Designing a minibinder for V-type ATP synthase subunit F

The target is V-type ATP synthase subunit F from Synergistales.

Target sequence: MSSNPGKLKMAAVGDYESILPFQAVGIDPFFMEQGEEEQLRNLLKQLLQERYAVVFMVDRLYETQQEFIRELNESYPVSILPVPGVQGSTGIGVESIRASVERAVGMDIFSVE

Starting binder sequence: MIEEIKQVLENMPEDDLEDFMDSIEDALEKLEQHPDPDSPGMKAAQSFLRMIAPEIKEIIKEKRS

The two are predicted to dock like this:
């Protein structure tokens, strides 16, 4: 209802480099550093208040709040999803993210292994 | 990660999943046309969105049956 026209209201939460691509496609950016857990929980509550339907959260932040996020996803009309973070501009960070995504693409099949 | 994503998606209302799918397709098109499409961040975002898109389609199909 609040998305215009027929688009979901979406946010991305994380470090600048990880969420820049989402910002580039019109997803609302919310920059957050690690170690600010109280601020992160407050931000999530704010996003609920503003009626965001989808929240992409960088995995490093997501992992610190797994149970809180699970409760929000179950209790409110919001979908908070983890996104692989980019760890710097080096090839190491890119390779780690790429490997995780490639494995996840096959997870519905090889989650049976 | 993918198991958590699937669980979240399965709990989304079908109307929201359809809107989300449309938004993902639009986002992928924009990322592919971005002036710097080869940057590590752009590639990672594309890979992620391409990963979850088929999961959304599958879940929509399941909800309709």

All structures and binding outcomes here are computer predictions, not measurements.

The first candidate makes four swaps in the binder: M12R, S23D, F48Y and L49F. M12 touches target S79, S23 touches target M10, F48 lies against target F56 and P82 to P84, and L49 has no steady partner. Do the swaps hurt predicted binding? No, they help, and this becomes the working design. R12, D23 and Y48 all hydrogen-bond to the target's backbone: R12 at N73, Y76 and V78, D23 at L8, and Y48 at P82. F49 meets target F22 and F56. Added polar anchors and aromatic packing probably share the credit.

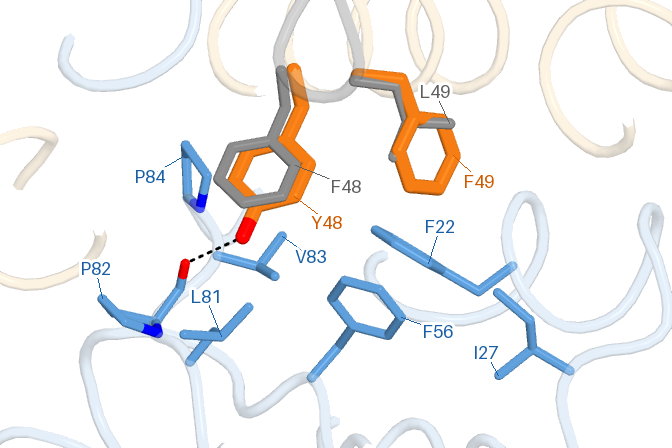
F48Y and L49F near target F22, F56 and P82, with old side chains gray, new ones orange and target residues blue. The close-ups each come from a single predicted structure, whose polar contacts are dashed; the text follows the consensus of the predictions, so the two can differ.

Next come E4P and D23T. E4, in the first helix, hydrogen-bonds to target Y62, while D23, in the second, holds the backbone of target L8. Would dropping this candidate mean missing a better binder? No, predicted binding declines sharply. P4 has no steady contact and T23 keeps only target M10. Two anchors disappear, and proline may also disturb the helix.

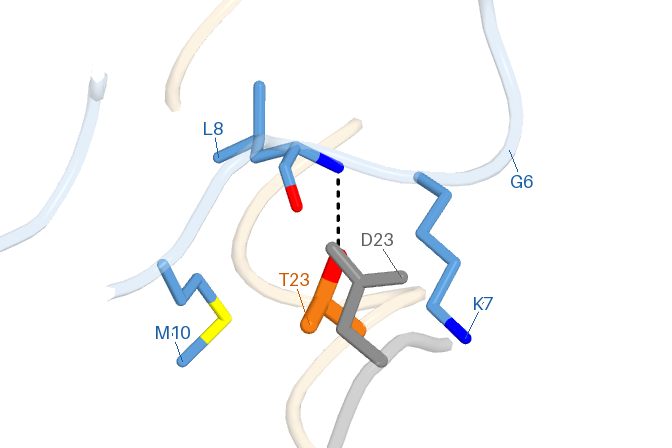
D23T beside target K7, L8 and M10.

Consider M1F, D23E, M42L and F49M. M1 covers target P82 to P84, D23 bonds to target L8, M42 touches target P21, and F49 meets target F22 and F56. What is the predicted effect on binding? Strongly negative. The binder shifts, with F1 moving to target L81 and V105, L42 adding target F22, and M49 turning to target M10. E23 loses the hydrogen bond, suggesting that charge alone cannot replace aspartate's fit.

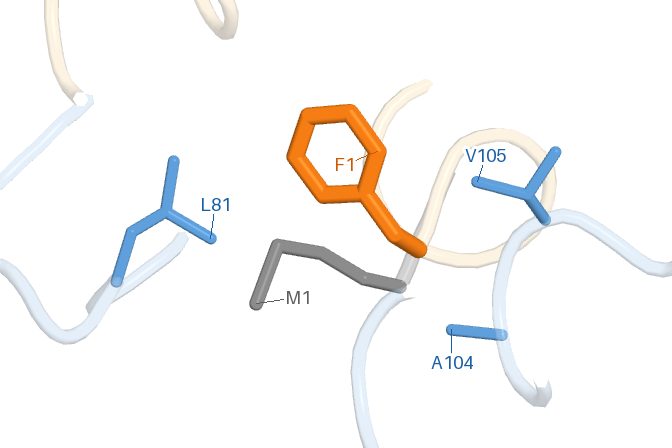
M1F near target L81 and V105, with the old binder laid onto the new pose.

I5 rests on target L81 and P82, and D23 touches target K7 and M10 while bonding to L8. Will I5V and D23L let the binder engage more strongly? No, less strongly, in the prediction. The shorter V5 keeps only target P82. L23 touches target L8 and M10 but cannot hydrogen-bond through its side chain, a likely cost.

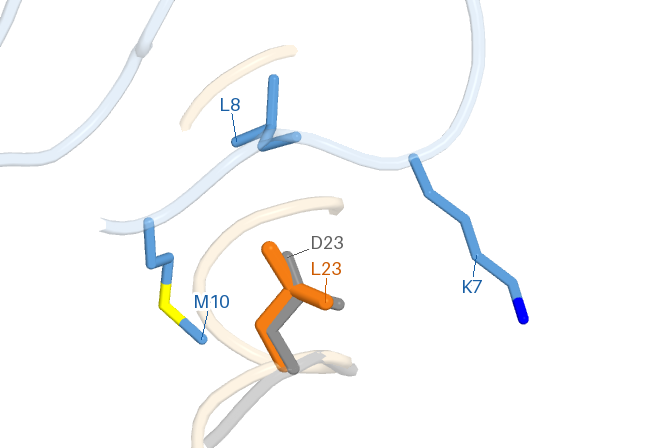
D23L beside target K7, L8 and M10.

Take V8P, F20G, D23E and Y48R. V8 touches target N73, S79 and L81, F20 fills a hydrophobic patch of target L8, M10, V54, F56 and L81, and D23 and Y48 supply backbone bonds. What happens to predicted affinity? It falls steeply, and no reliable binding arrangement emerges. Removing two central rings while putting proline in a helix plausibly dismantles the interface.

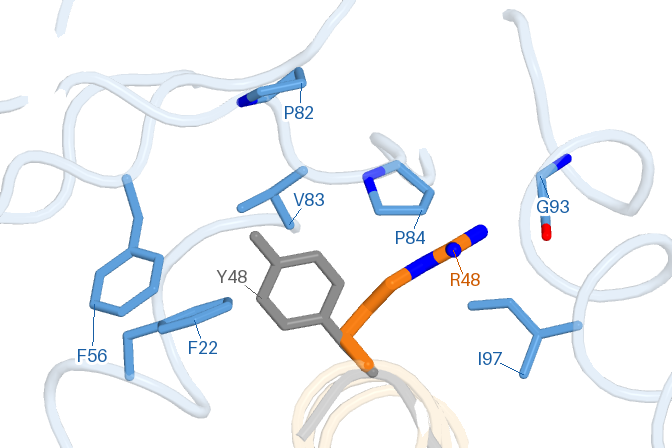
Y48R near target F56 and P82, with the variant laid onto the earlier pose.

In the third helix, M42 touches target P21 and F49 lies against target F22 and F56. Do M42F and F49M hurt predicted binding? Yes, badly. The binder docks differently, with F42 still on target P21 and M49 again on target M10. Both candidates carrying F49M lose its aromatic partners, which suggests that the ring helps seat the binder.

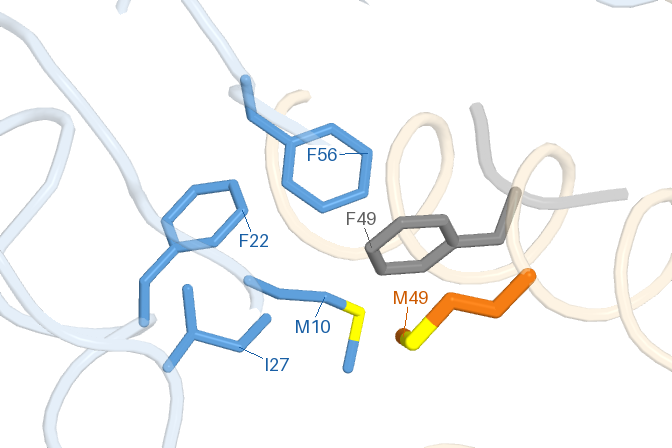
F49M among target M10, F22 and F56.

E4K and F20S replace the partner of target Y62 and the ring in the hydrophobic patch. Would skipping this pair cost us a better binder? No, predicted binding is far weaker, with no trustworthy placement. A small polar serine probably leaves the patch unfilled, though the charge reversal may contribute.

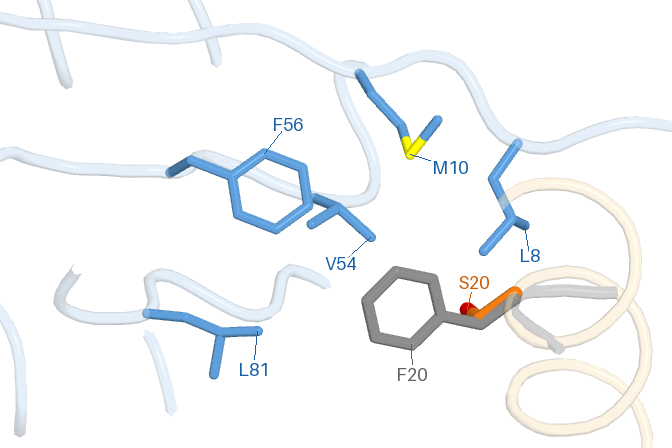
F20S near target M10, V54 and F56, with the variant laid onto the earlier pose.

Now try V8M, L9V, R12L and G41L. V8 and L9 share target L81, R12 bonds to the target's backbone, and G41 grazes target P21. What is the predicted effect? Negative. In a shifted arrangement, M8 keeps only target S79, V9 loses steady contact and L12 makes only glancing contacts. L41 reaches target E17 and V86, apparently too little to replace the lost packing and arginine bonds.

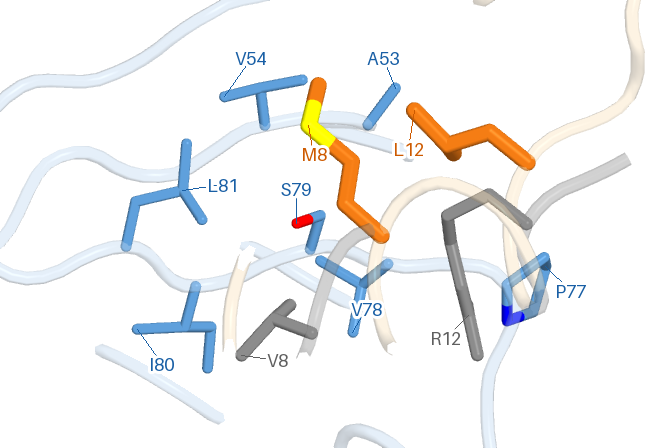
V8M and R12L near target V78, S79 and L81.

Another candidate combines E4H, I5A, R12Y and A45V. E4 and R12 are hydrogen-bond anchors, I5 touches target L81 and P82, and A45 touches target P21. Is tighter engagement predicted? No, it is weaker, and the docking changes. H4 bonds to the target's backbone at N73 and V78, Y12 at P77, and V45 meets target F22, I27 and F56, while A5 only brushes target S79. The new contacts seem not to repay those lost.

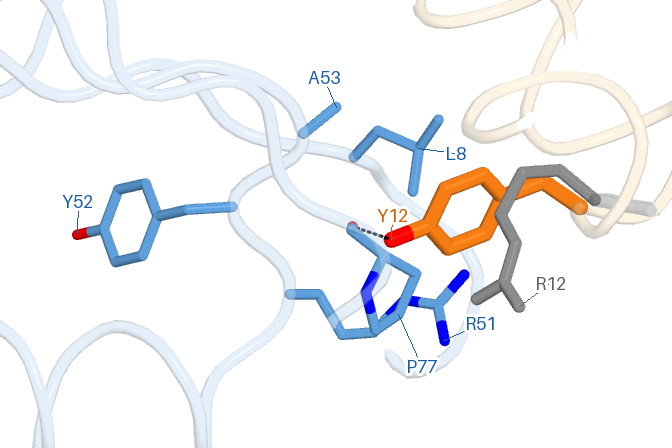
R12Y near target L8 and P77, with the old binder laid onto the new pose.

M1 covers target P82 to P84, and V8 touches target N73, S79 and L81. What do M1W and V8I do to predicted affinity? They lower it. Both larger residues keep their partners, and W1 adds target D59, so the contacts do not explain the decline.

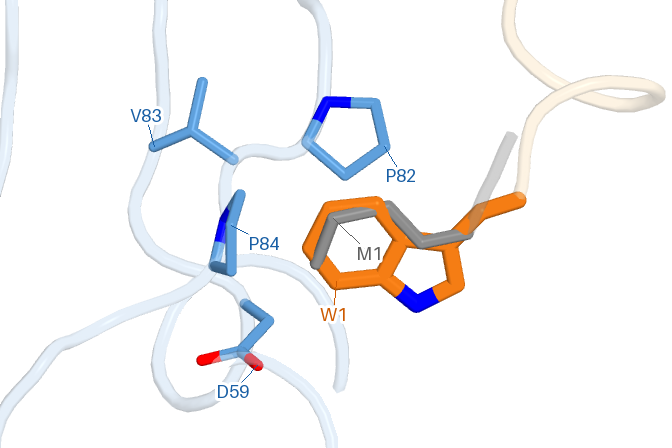
M1W beside target D59, P82, V83 and P84.

E4Y and M42Y put tyrosines in place of the residues touching target Y62 and P21, respectively. Does predicted binding suffer? Yes, greatly. Y42 stays on target P21, but Y4 moves to target N73 and E74 as the binder shifts. M1 and I5 also lose contacts, so the first helix may have lost its seating.

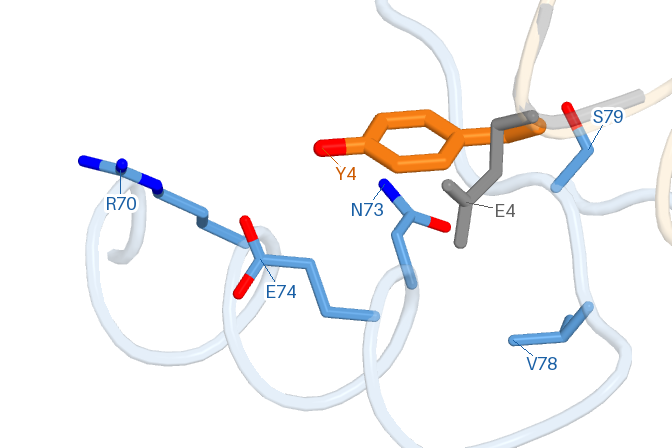
E4Y near target N73 and E74, with the old binder laid onto the new pose.

D23W and A27M enlarge the anchor at target L8 and an alanine facing target V25. Would setting them aside forfeit a better binder? No, predicted binding declines. M27 stays on target V25, and W23 touches target M10 and I27 without the backbone bond. Bulk again seems a poor substitute for that bond.

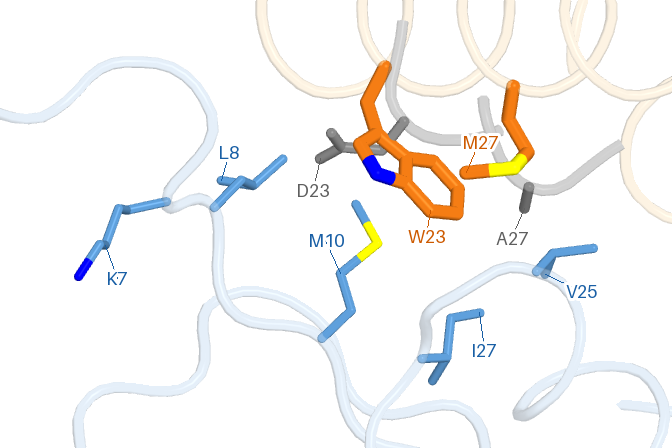
D23W and A27M near target L8, M10, V25 and I27.

D19 rests on target L8, and A27 on target V25. What is the predicted effect of D19E and A27P? Strongly negative. Both keep their partners, yet the binder's E4 loses target Y62. Proline may distort the second helix, though these contacts cannot establish that.

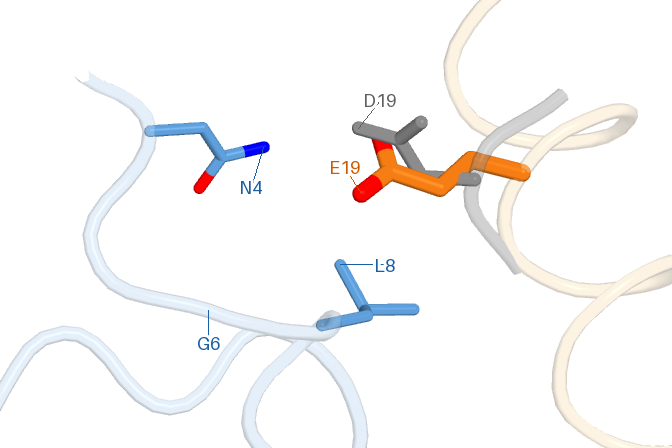
D19E beside target N4, G6 and L8.

E14 has no steady target contact, and D16 only grazes target L8. Will E14I and D16Q let the binder engage more strongly? Yes, in the prediction, and both enter the working design. I14 still has no steady partner, but Q16 settles against target L8 and the binder's Y48 gains target F22. A longer, uncharged residue may suit that leucine better, although neither swap is tested alone.

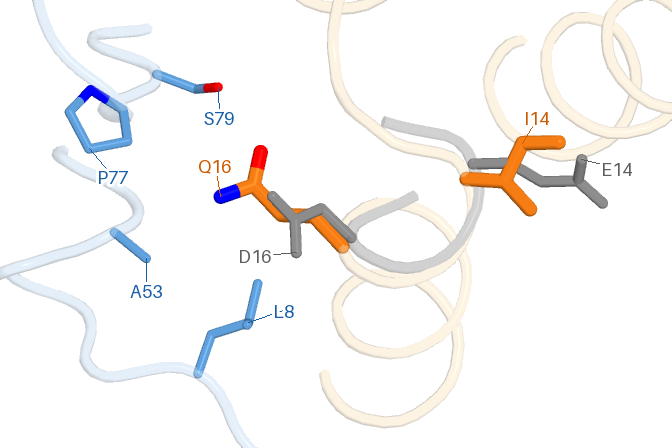
D16Q and E14I, shown with target L8, A53, P77 and S79.

I5 touches target L81 and P82, while Y48 spans target F22, F56, V83 and P84 and bonds to P82. What do I5M and Y48S do to predicted affinity? They lower it sharply. M5 keeps only target L81, and S48 only target V83. Serine has a hydroxyl but evidently lacks tyrosine's reach and broad packing face.

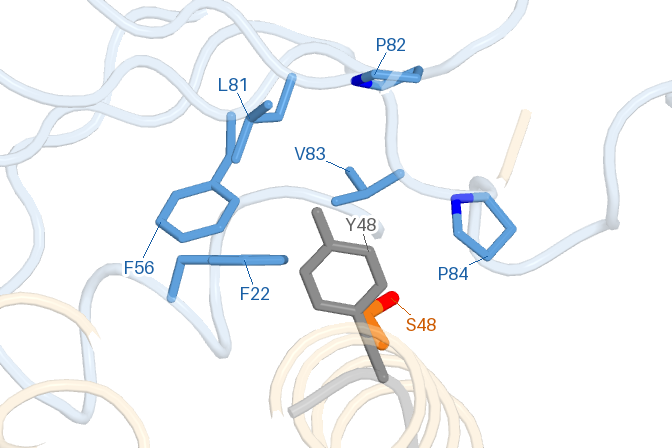
Y48S near target F22, F56, P82 and V83.

Consider E4Q, V8A, R12E and F20Y, which alter the partners of target Y62, S79, the backbone around V78 and the hydrophobic patch. Do they hurt predicted binding? Yes, severely, leaving no dependable docking. Glutamate cannot donate arginine's hydrogen bonds, and tyrosine may bury a hydroxyl unfavorably, but the causes cannot be separated.

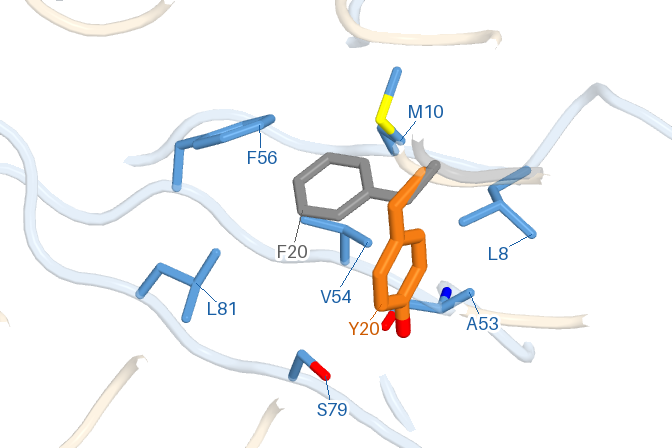
F20Y near target M10, V54 and F56, with the variant laid onto the earlier pose.

A27 and K30 both face target V25. Would passing over A27L and K30D mean missing a better binder? No, predicted binding is about the same, so the working design stands. D30 keeps target V25, and L27 adds target M10 and I27. Contacts lost by the third helix may offset that gain.

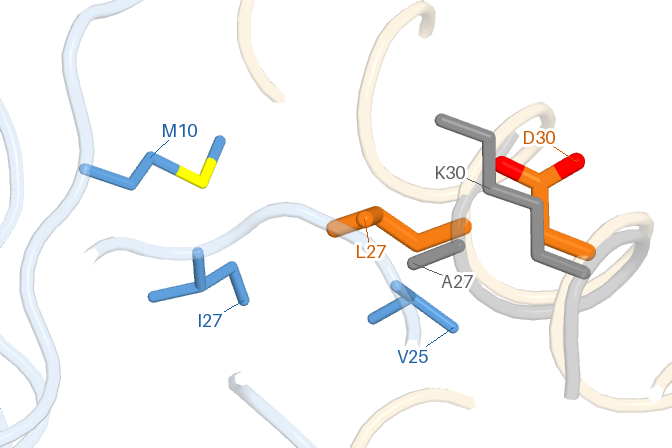
A27L and K30D near target M10, V25 and I27.

Next are L9F, D19N, A27V and S47V. L9, D19 and A27 touch target L81, L8 and V25, respectively, while S47 has no steady partner. What is the predicted effect? Strongly negative. The first three keep their partners and V47 gains target I97. A few contacts vanish elsewhere, including binder D23 with target K7, but they hardly explain so large a fall.

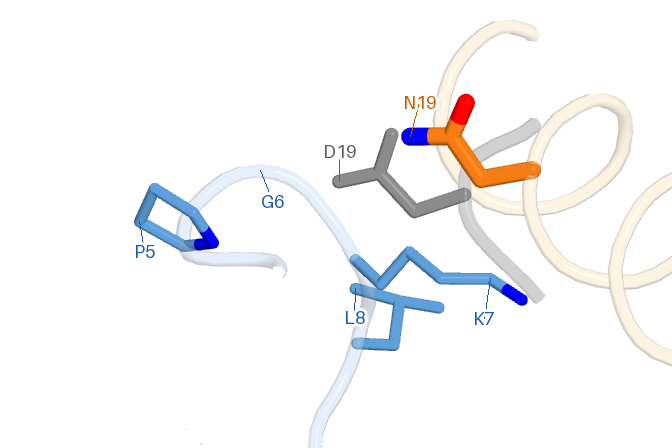
D19N beside target G6, K7 and L8.

Q16 rests on target L8, and L31 on target V25. Will Q16F and L31I let the binder engage more strongly? Yes, stronger binding is predicted, and both are kept. I31 stays on target V25, while F16 spans target L8 and V54, plausibly extending the hydrophobic cover beside the binder's F20. R12 also gains a hydrogen bond to target S79.

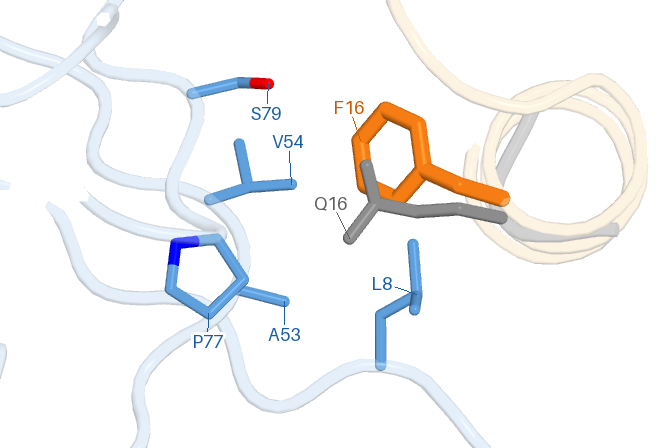
Q16F near target L8, A53 and V54.

This is the best design overall, with a confidently modelled interface and far stronger predicted binding than the start. It carries M12R, E14I, D16F, S23D, L31I, F48Y and L49F.

Final binder sequence: MIEEIKQVLENRPIDFLEDFMDDIEDALEKIEQHPDPDSPGMKAAQSYFRMIAPEIKEIIKEKRS

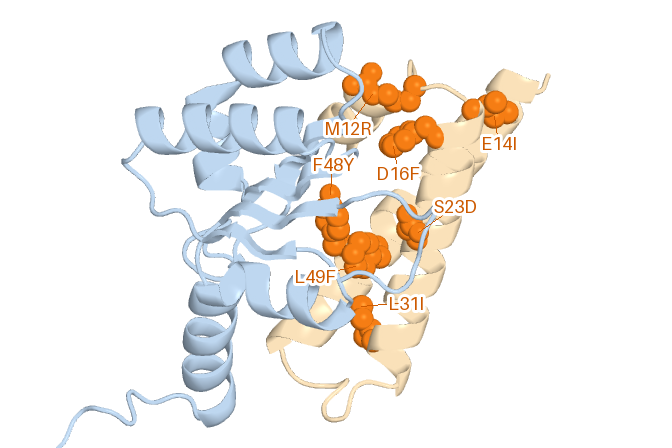
The final complex, with the target pale blue, the binder pale orange and side chains that differ from the start as orange spheres.

The predictions favor an aromatic core: binder F20 and F16 over the patch around target L8 and V54, and Y48 and F49 against target F22 and F56. Aliphatic residues at binder positions 1, 5, 8 and 9 cover the target from S79 to P84, while positions 27, 31 and 42 cover target P21 to V25. Around this core, they favor well-fitted hydrogen bonds, from E4 to target Y62, and from R12, D23 and Y48 to the target's backbone.

Because swaps come in groups, individual preferences remain inferences. The predictions argue against replacing those anchors, removing the central rings, putting proline in the helices, or counting on extra bulk alone to improve binding.